The target was a heme-binding protein.

Target sequence: MTRIPGKPKPDRHGTAPPHHPYPPHRSTPHVLDHPHPRLPLTTDDADSLVSAARRAADEQGVRIAVSVLDAGGHLLAFRRDDRAVLIAGETSTRKAFTALQLDAPTADVVDAVQPGGLFHTLPTALDRPLLFIAGGVPVHRDGRLIGAIGIGGGAPEQDHGLANAAIQEVLGG

Starting minibinder: SDEVRIFFGLLYNLRDNAEYFANNPDYSENLSPHEQEAYQRARQVRIELLREMLKEVKKLPDDPTTKKFIAIIEEVLRILEQ

In silico complex, binder last:
Amino acid sequence: MTRIPGKPKPDRHGTAPPHHPYPPHRSTPHVLDHPHPRLPLTTDDADSLVSAARRAADEQGVRIAVSVLDAGGHLLAFRRDDRAVLIAGETSTRKAFTALQLDAPTADVVDAVQPGGLFHTLPTALDRPLLFIAGGVPVHRDGRLIGAIGIGGGAPEQDHGLANAAIQEVLGG
Amino acid sequence: SDEVRIFFGLLYNLRDNAEYFANNPDYSENLSPHEQEAYQRARQVRIELLREMLKEVKKLPDDPTTKKFIAIIEEVLRILEQ
């Protein structure tokens, strides 16, 4: 099991991804190897995703809540617009969590959990319930799952589009 | 049938993800303790999700498609549980 695959372990630097070209390494004890591992979403990335989603929603005249989770499902950033419907916050988080665990947009799996669908039991199968409504989208960097974004408050397909727009703006897609 | 195609794609993605982390143990060593715990918790949740999917697929008629579903789900579970 001593694999070193994709080990950008010695991140010798200057090879950092575009959004973190300058980690704080001036007097750090061990330089650029670890301060900003490329795979986890940073809090800066999460804040940017929230801001991008809210700008896109504002352009469409819709009030939203947006949740950004890291790869482990922990909340990195959250915002509910003033006057967004109250449940938008919780639904945004559950959509993000669902997309994270499936590594797929929630929009892609809505039909399978309807009555009569093959996986109709999934919404309530786990202690942390899943929400199979469009608006949850996994976030990847360099082809690897690093987190997820979820949006509530608009129409489901609109929430899905806002999530993708945010990812495209901040991470390039 | 659309469900079938969607979930095969989903399962192949989950397999690729699971294989990546299994083949890159040094990746988790570059994470903080909190991040390492988060990855382990997410992995455990994913195991539970796949077990529920397996239970439902096993209720289907035993045909080639069902056998294929079972095989890929069990493969992903094996990778995650090692």

All structures and effects on binding described here were computed, not measured.

The first variant combined E52S and M53V and was predicted to destabilize the complex severely relative to the starting design, which remained the reference. Binder E52 had hydrogen-bonded to target T121 and rested against L122 and A125, while binder M53 lay against target F119 and L122. The variant could not be placed reliably. Shorter side chains probably left this patch poorly covered, though neither change could be blamed alone.

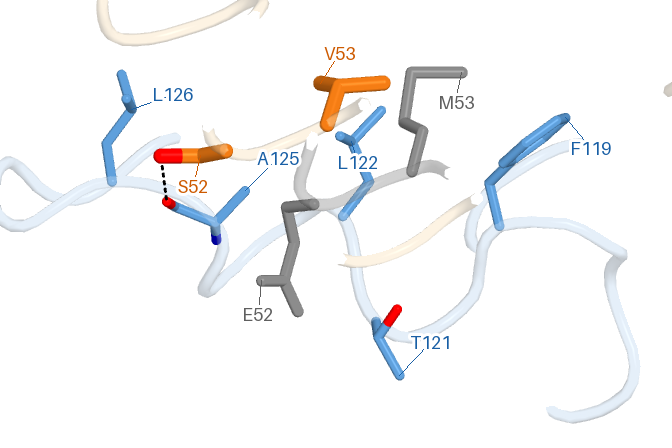
E52S and M53V near target F119, T121, L122 and A125, with old side chains in gray, new ones in orange and target residues in blue. In every panel, a dashed line is a polar contact in that particular model; the text follows the consensus of the predictions, so the two can differ.

N24E with R46Y was expected to hurt badly. Binder N24, in a loop, had no lasting contact, but R46 on helix 2 had hydrogen-bonded to the backbone of target L100 and Q101. No dependable binding geometry emerged. Arginine is well suited to backbone carbonyls, making its loss the likelier cause.

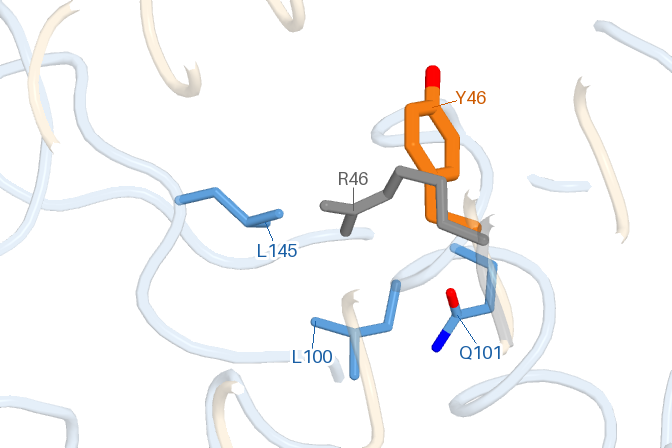
R46Y beside target L100, Q101 and L145.

On helix 1, L14Y was predicted to destabilize the complex. The tyrosine traded leucine's packing against target L102 for a hydrogen bond to the backbone of target Q101. The binder shifted, separating its L49 from target L122 and bringing its R41 near the like charge of target R128. The new bond apparently did not repay those costs.

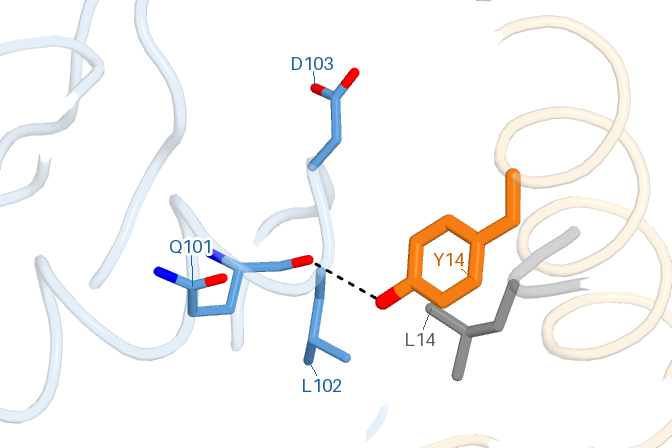
L14Y with target Q101, L102 and D103.

Together, Y27M, A38N and V57Y were expected to hurt greatly. Binder Y27 had leaned on target L39, binder A38 had grazed target G72 and H74, and binder V57 had sat against target F119. Larger residues at 38 and 57 may have crowded the interface, but the variant's placement was too uncertain to tell.

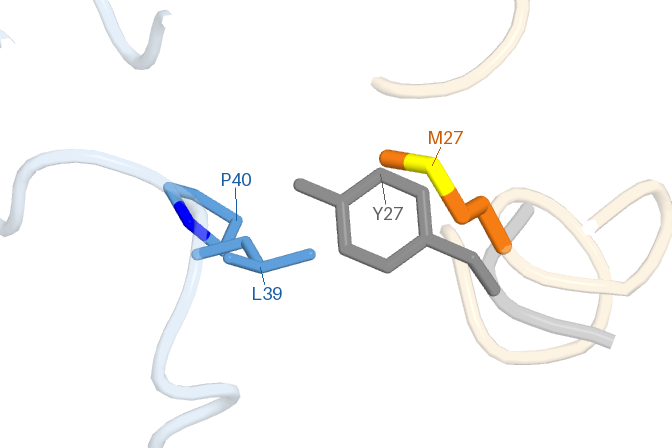
Y27M near target L39 and P40, with the variant overlaid on the earlier pose.

The combination of E3D, Y20F and I72L was predicted to stabilize the complex and became the reference. Binder D3 still met target A112, and binder F20 kept the packing against target R144 without tyrosine's hydrogen bond. Binder position 72, on helix 3, had no consistent contact before or after. The binder moved, but the contacts did not explain the gain.

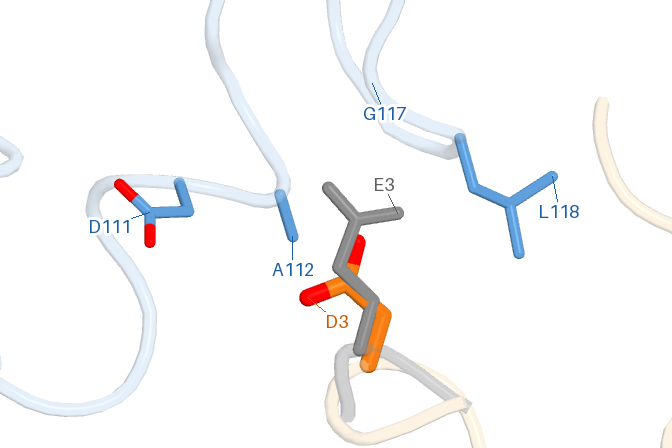
E3D among target D111, A112, G117 and L118.

Y27V left predicted stability about unchanged and was not kept. In the new reference, this loop tyrosine hydrogen-bonded to the backbone of target G72, whereas valine only brushed target L39. Binder Y39 gained contact with target A71 as binder E35 lost target H74. The tyrosine's bond thus seemed dispensable.

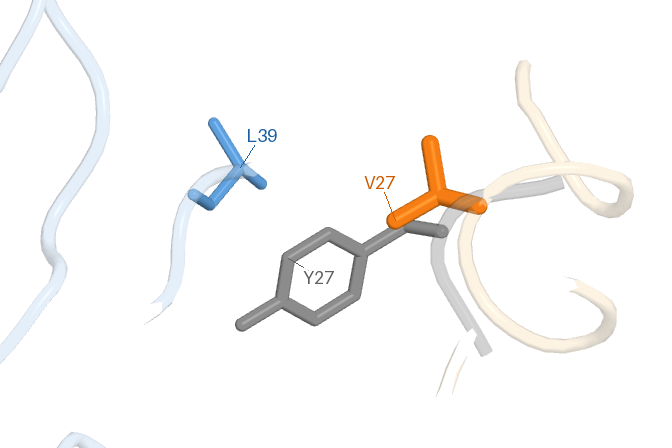
Y27V and target L39, with the old binder overlaid on the new pose.

E52G was expected to hurt. Glycine gave up the hydrogen bond to target T121 and the packing against A125, and scarcely reached L122. Elsewhere, binder I6 met target D108 while binder N13 left target D103. Both the missing side chain and glycine's poor helix propensity may have contributed.

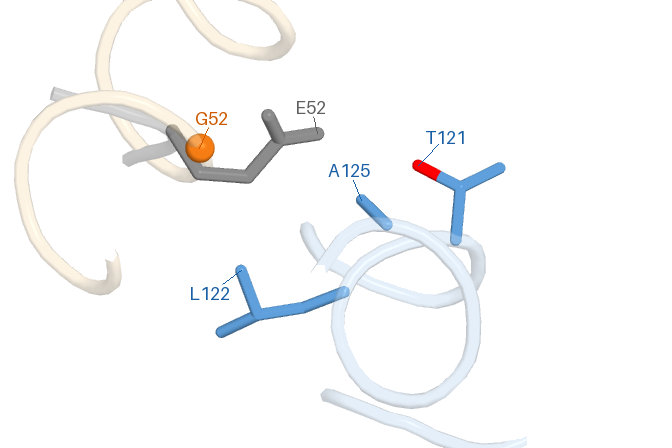
E52G facing target T121, L122 and A125.

A variant carrying L31F, Y39F and A42D was predicted to destabilize the complex sharply. Binder position 31 remained without a steady partner, and position 39 lost contact with target G72. Binder A42 had nestled against target F97, with its backbone bonded to target Q101; aspartate also bonded to Q101 but lay against target G72 instead. A charge near F97 may have been costly to bury, although A42D was not tested alone.

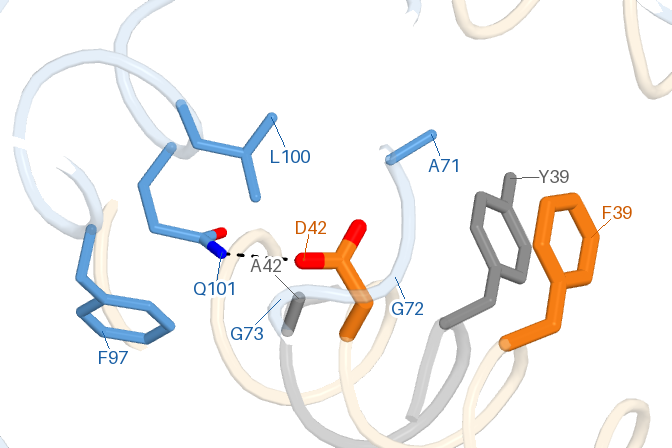
A42D and Y39F near target A71, G72, F97 and Q101.

R46T, on its own, was expected to hurt severely. The arginine had lain along target Q101 and hydrogen-bonded to the backbone of L100 and Q101; with threonine, no convincing arrangement was found. Together with the variant containing R46Y, this suggested that the site needed arginine's reach and hydrogen-bond donors.

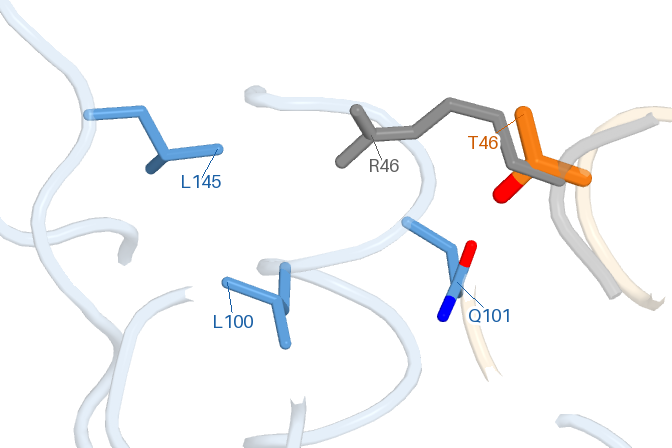
R46T near target L100, Q101 and L145, with the variant overlaid on the earlier pose.

With E52D, the prediction was a less stable complex. Aspartate retained the bond to target T121 and the contacts with L122 and A125, but the binder shifted. Its A38 and E48 gained contacts, while its E35, A42 and L49 lost interactions with target H74, Q101 and L122, respectively. The shorter side chain may have held its partners at the expense of the fit along helix 2.

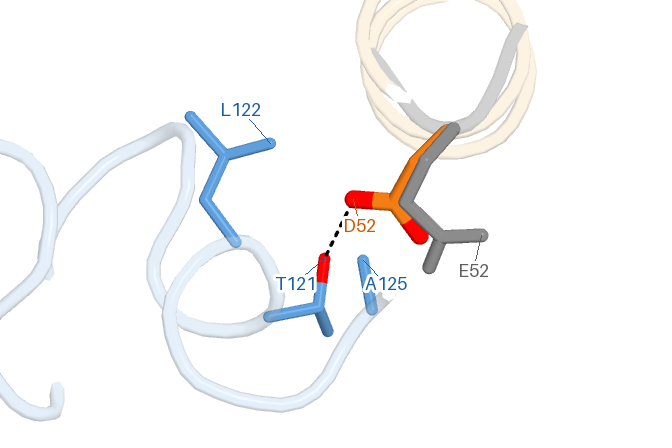
E52D with target T121, L122 and A125, the old binder overlaid on the new pose.

L14W was predicted to stabilize the complex greatly and was carried forward. Tryptophan preserved leucine's packing against target L102 and added a hydrogen bond to that residue's backbone. Binder A38 and R41 engaged target G72, and R41 took over from V45 against target F97, while binder N13 and E35 lost contacts. Since tyrosine had also made a bond but surrendered the packing, the indole's advantage probably lay in doing both.

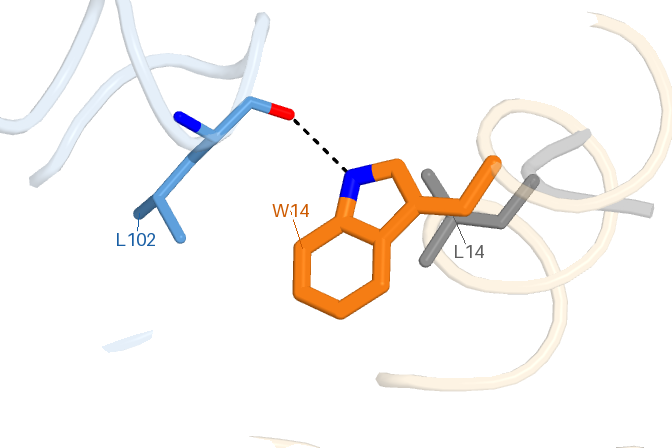
L14W and target L102, with the old binder overlaid on the new pose.

E48Q was expected neither to help nor to hurt, so the reference stood. Both side chains rested on target L126, suggesting that the charge mattered little here.

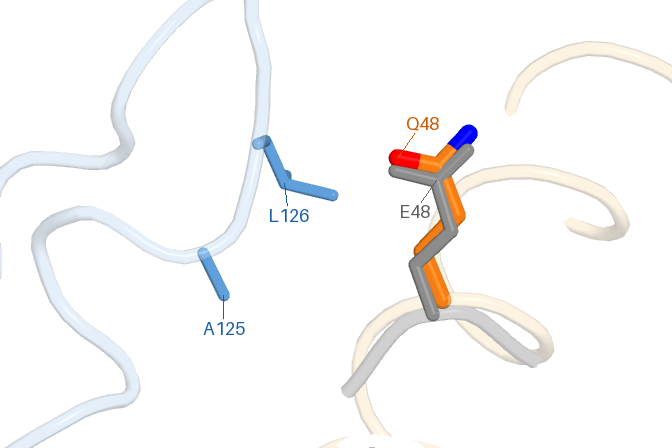
E48Q beside target A125 and L126.

On helix 3, F69Q made no appreciable difference to predicted stability and was set aside. The ring's contact with target F119 disappeared, but binder D3, V4 and F7 gained interactions with target A112, L118 and L122, respectively. Helix 1 may have compensated for the loss.

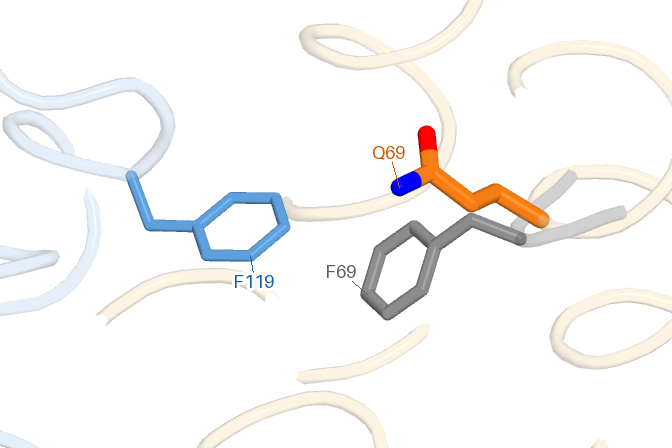
F69Q and target F119.

Pairing L10I with Y27E was expected to help, and this variant became the reference. Binder position 10 moved its packing from target L102 to A104, while position 27 had no persistent contact before or after. Binder A38 slid from target G72 to A71, and binder R41 left target F97. Repacking around isoleucine was a plausible cause, but the changes were not tested separately.

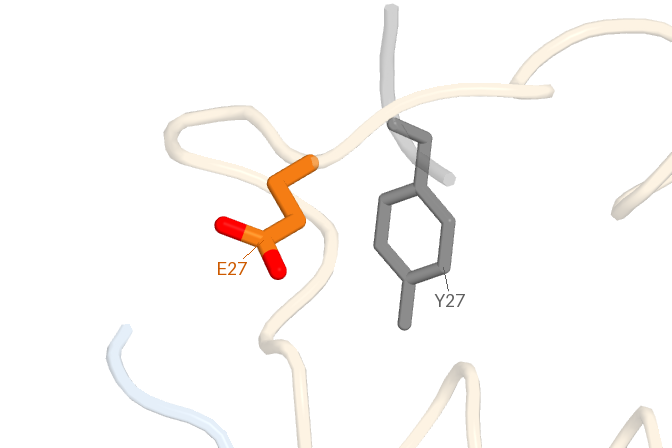
Y27E, with the old binder overlaid on the new pose and no target residue close enough to draw.

E56D was predicted to be roughly neutral and was not adopted. Aspartate stayed against target F119 and added packing and a hydrogen bond with T121. Binder L60 lost target L118, however, which perhaps cancelled any benefit.

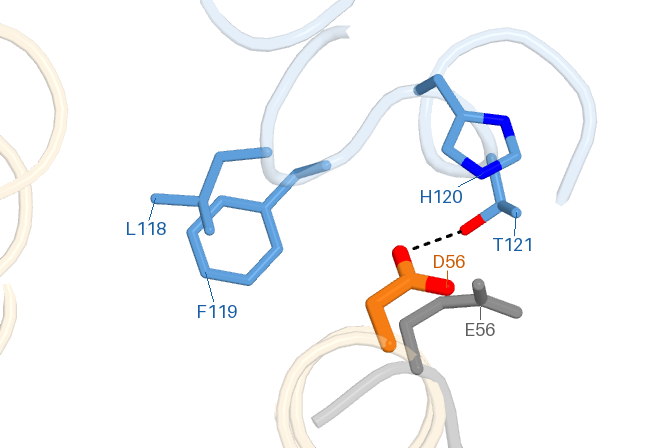
E56D alongside target L118, F119, H120 and T121.

Combining R41L and V45I with E56D left expected stability much the same, and the reference was retained. Binder position 41 exchanged its hydrogen bond and packing at target G72 for contact with F97. Binder I45 also reached target F97 while keeping Q101 and R128, and binder D56 again bonded to target T121. The added hydrophobic contact seemed only to balance what was lost.

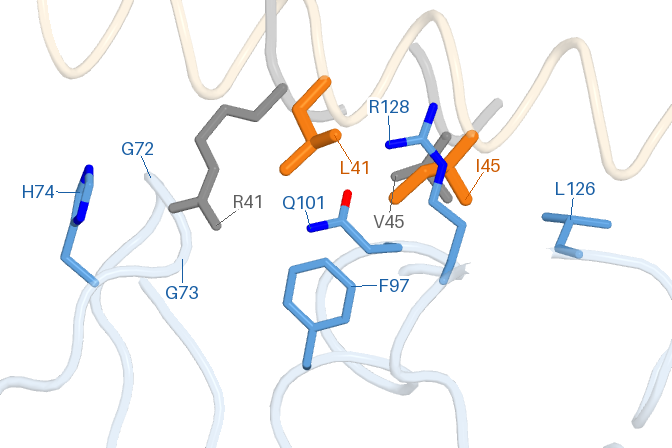
R41L and V45I among target G72, F97, Q101 and R128.

Y12R with L31I was expected to have little effect and was not carried forward. Neither residue at binder position 12 engaged the target consistently, and leucine and isoleucine at 31 both merely skimmed target R38.

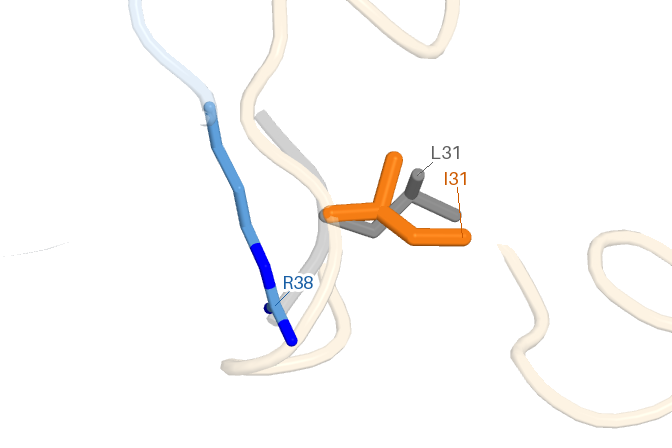
L31I near target R38.

The best design carried E3D, L10I, L14W, Y20F, Y27E and I72L, and was predicted to form a far more stable complex than the starting binder.

Final sequence: SDDVRIFFGILYNWRDNAEFFANNPDESENLSPHEQEAYQRARQVRIELLREMLKEVKKLPDDPTTKKFIALIEEVLRILEQ

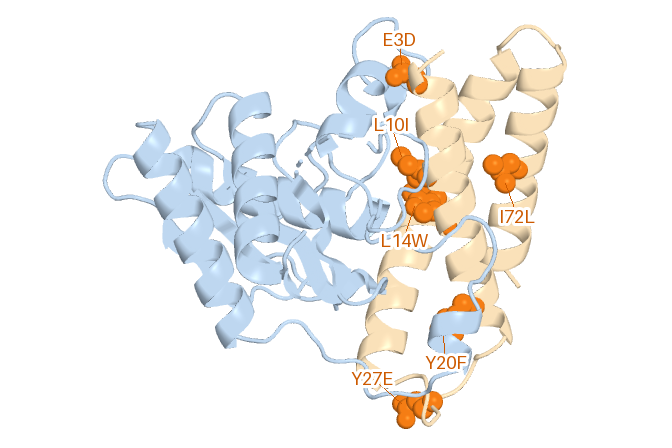
The final complex, with the target in pale blue, the binder in pale orange and side chains that differ from the start as orange spheres.

Overall, the predictions favored a binder that gripped the target's backbone around L100 to L102. This called for arginine at binder position 46 and tryptophan at 14, which combined a hydrogen bond with hydrophobic packing. They also favored covering the largely nonpolar target loop from L118 to L126. Binder F7, L49, M53 and V57 supplied hydrophobic contact there, though none was varied alone, and glutamate at 52 reached target T121 while lying across L122 and A125.

Binder positions 12, 41, 45, 48, 56 and 69 tolerated the replacements tried, and an extra hydrogen bond did not by itself ensure a predicted gain. The changes to avoid were replacing binder R46, shortening E52 and putting tyrosine at 14. On the weaker evidence of combined changes, the predictions also favored keeping binder position 42 small and uncharged, 53 long and hydrophobic, and 38 and 57 compact.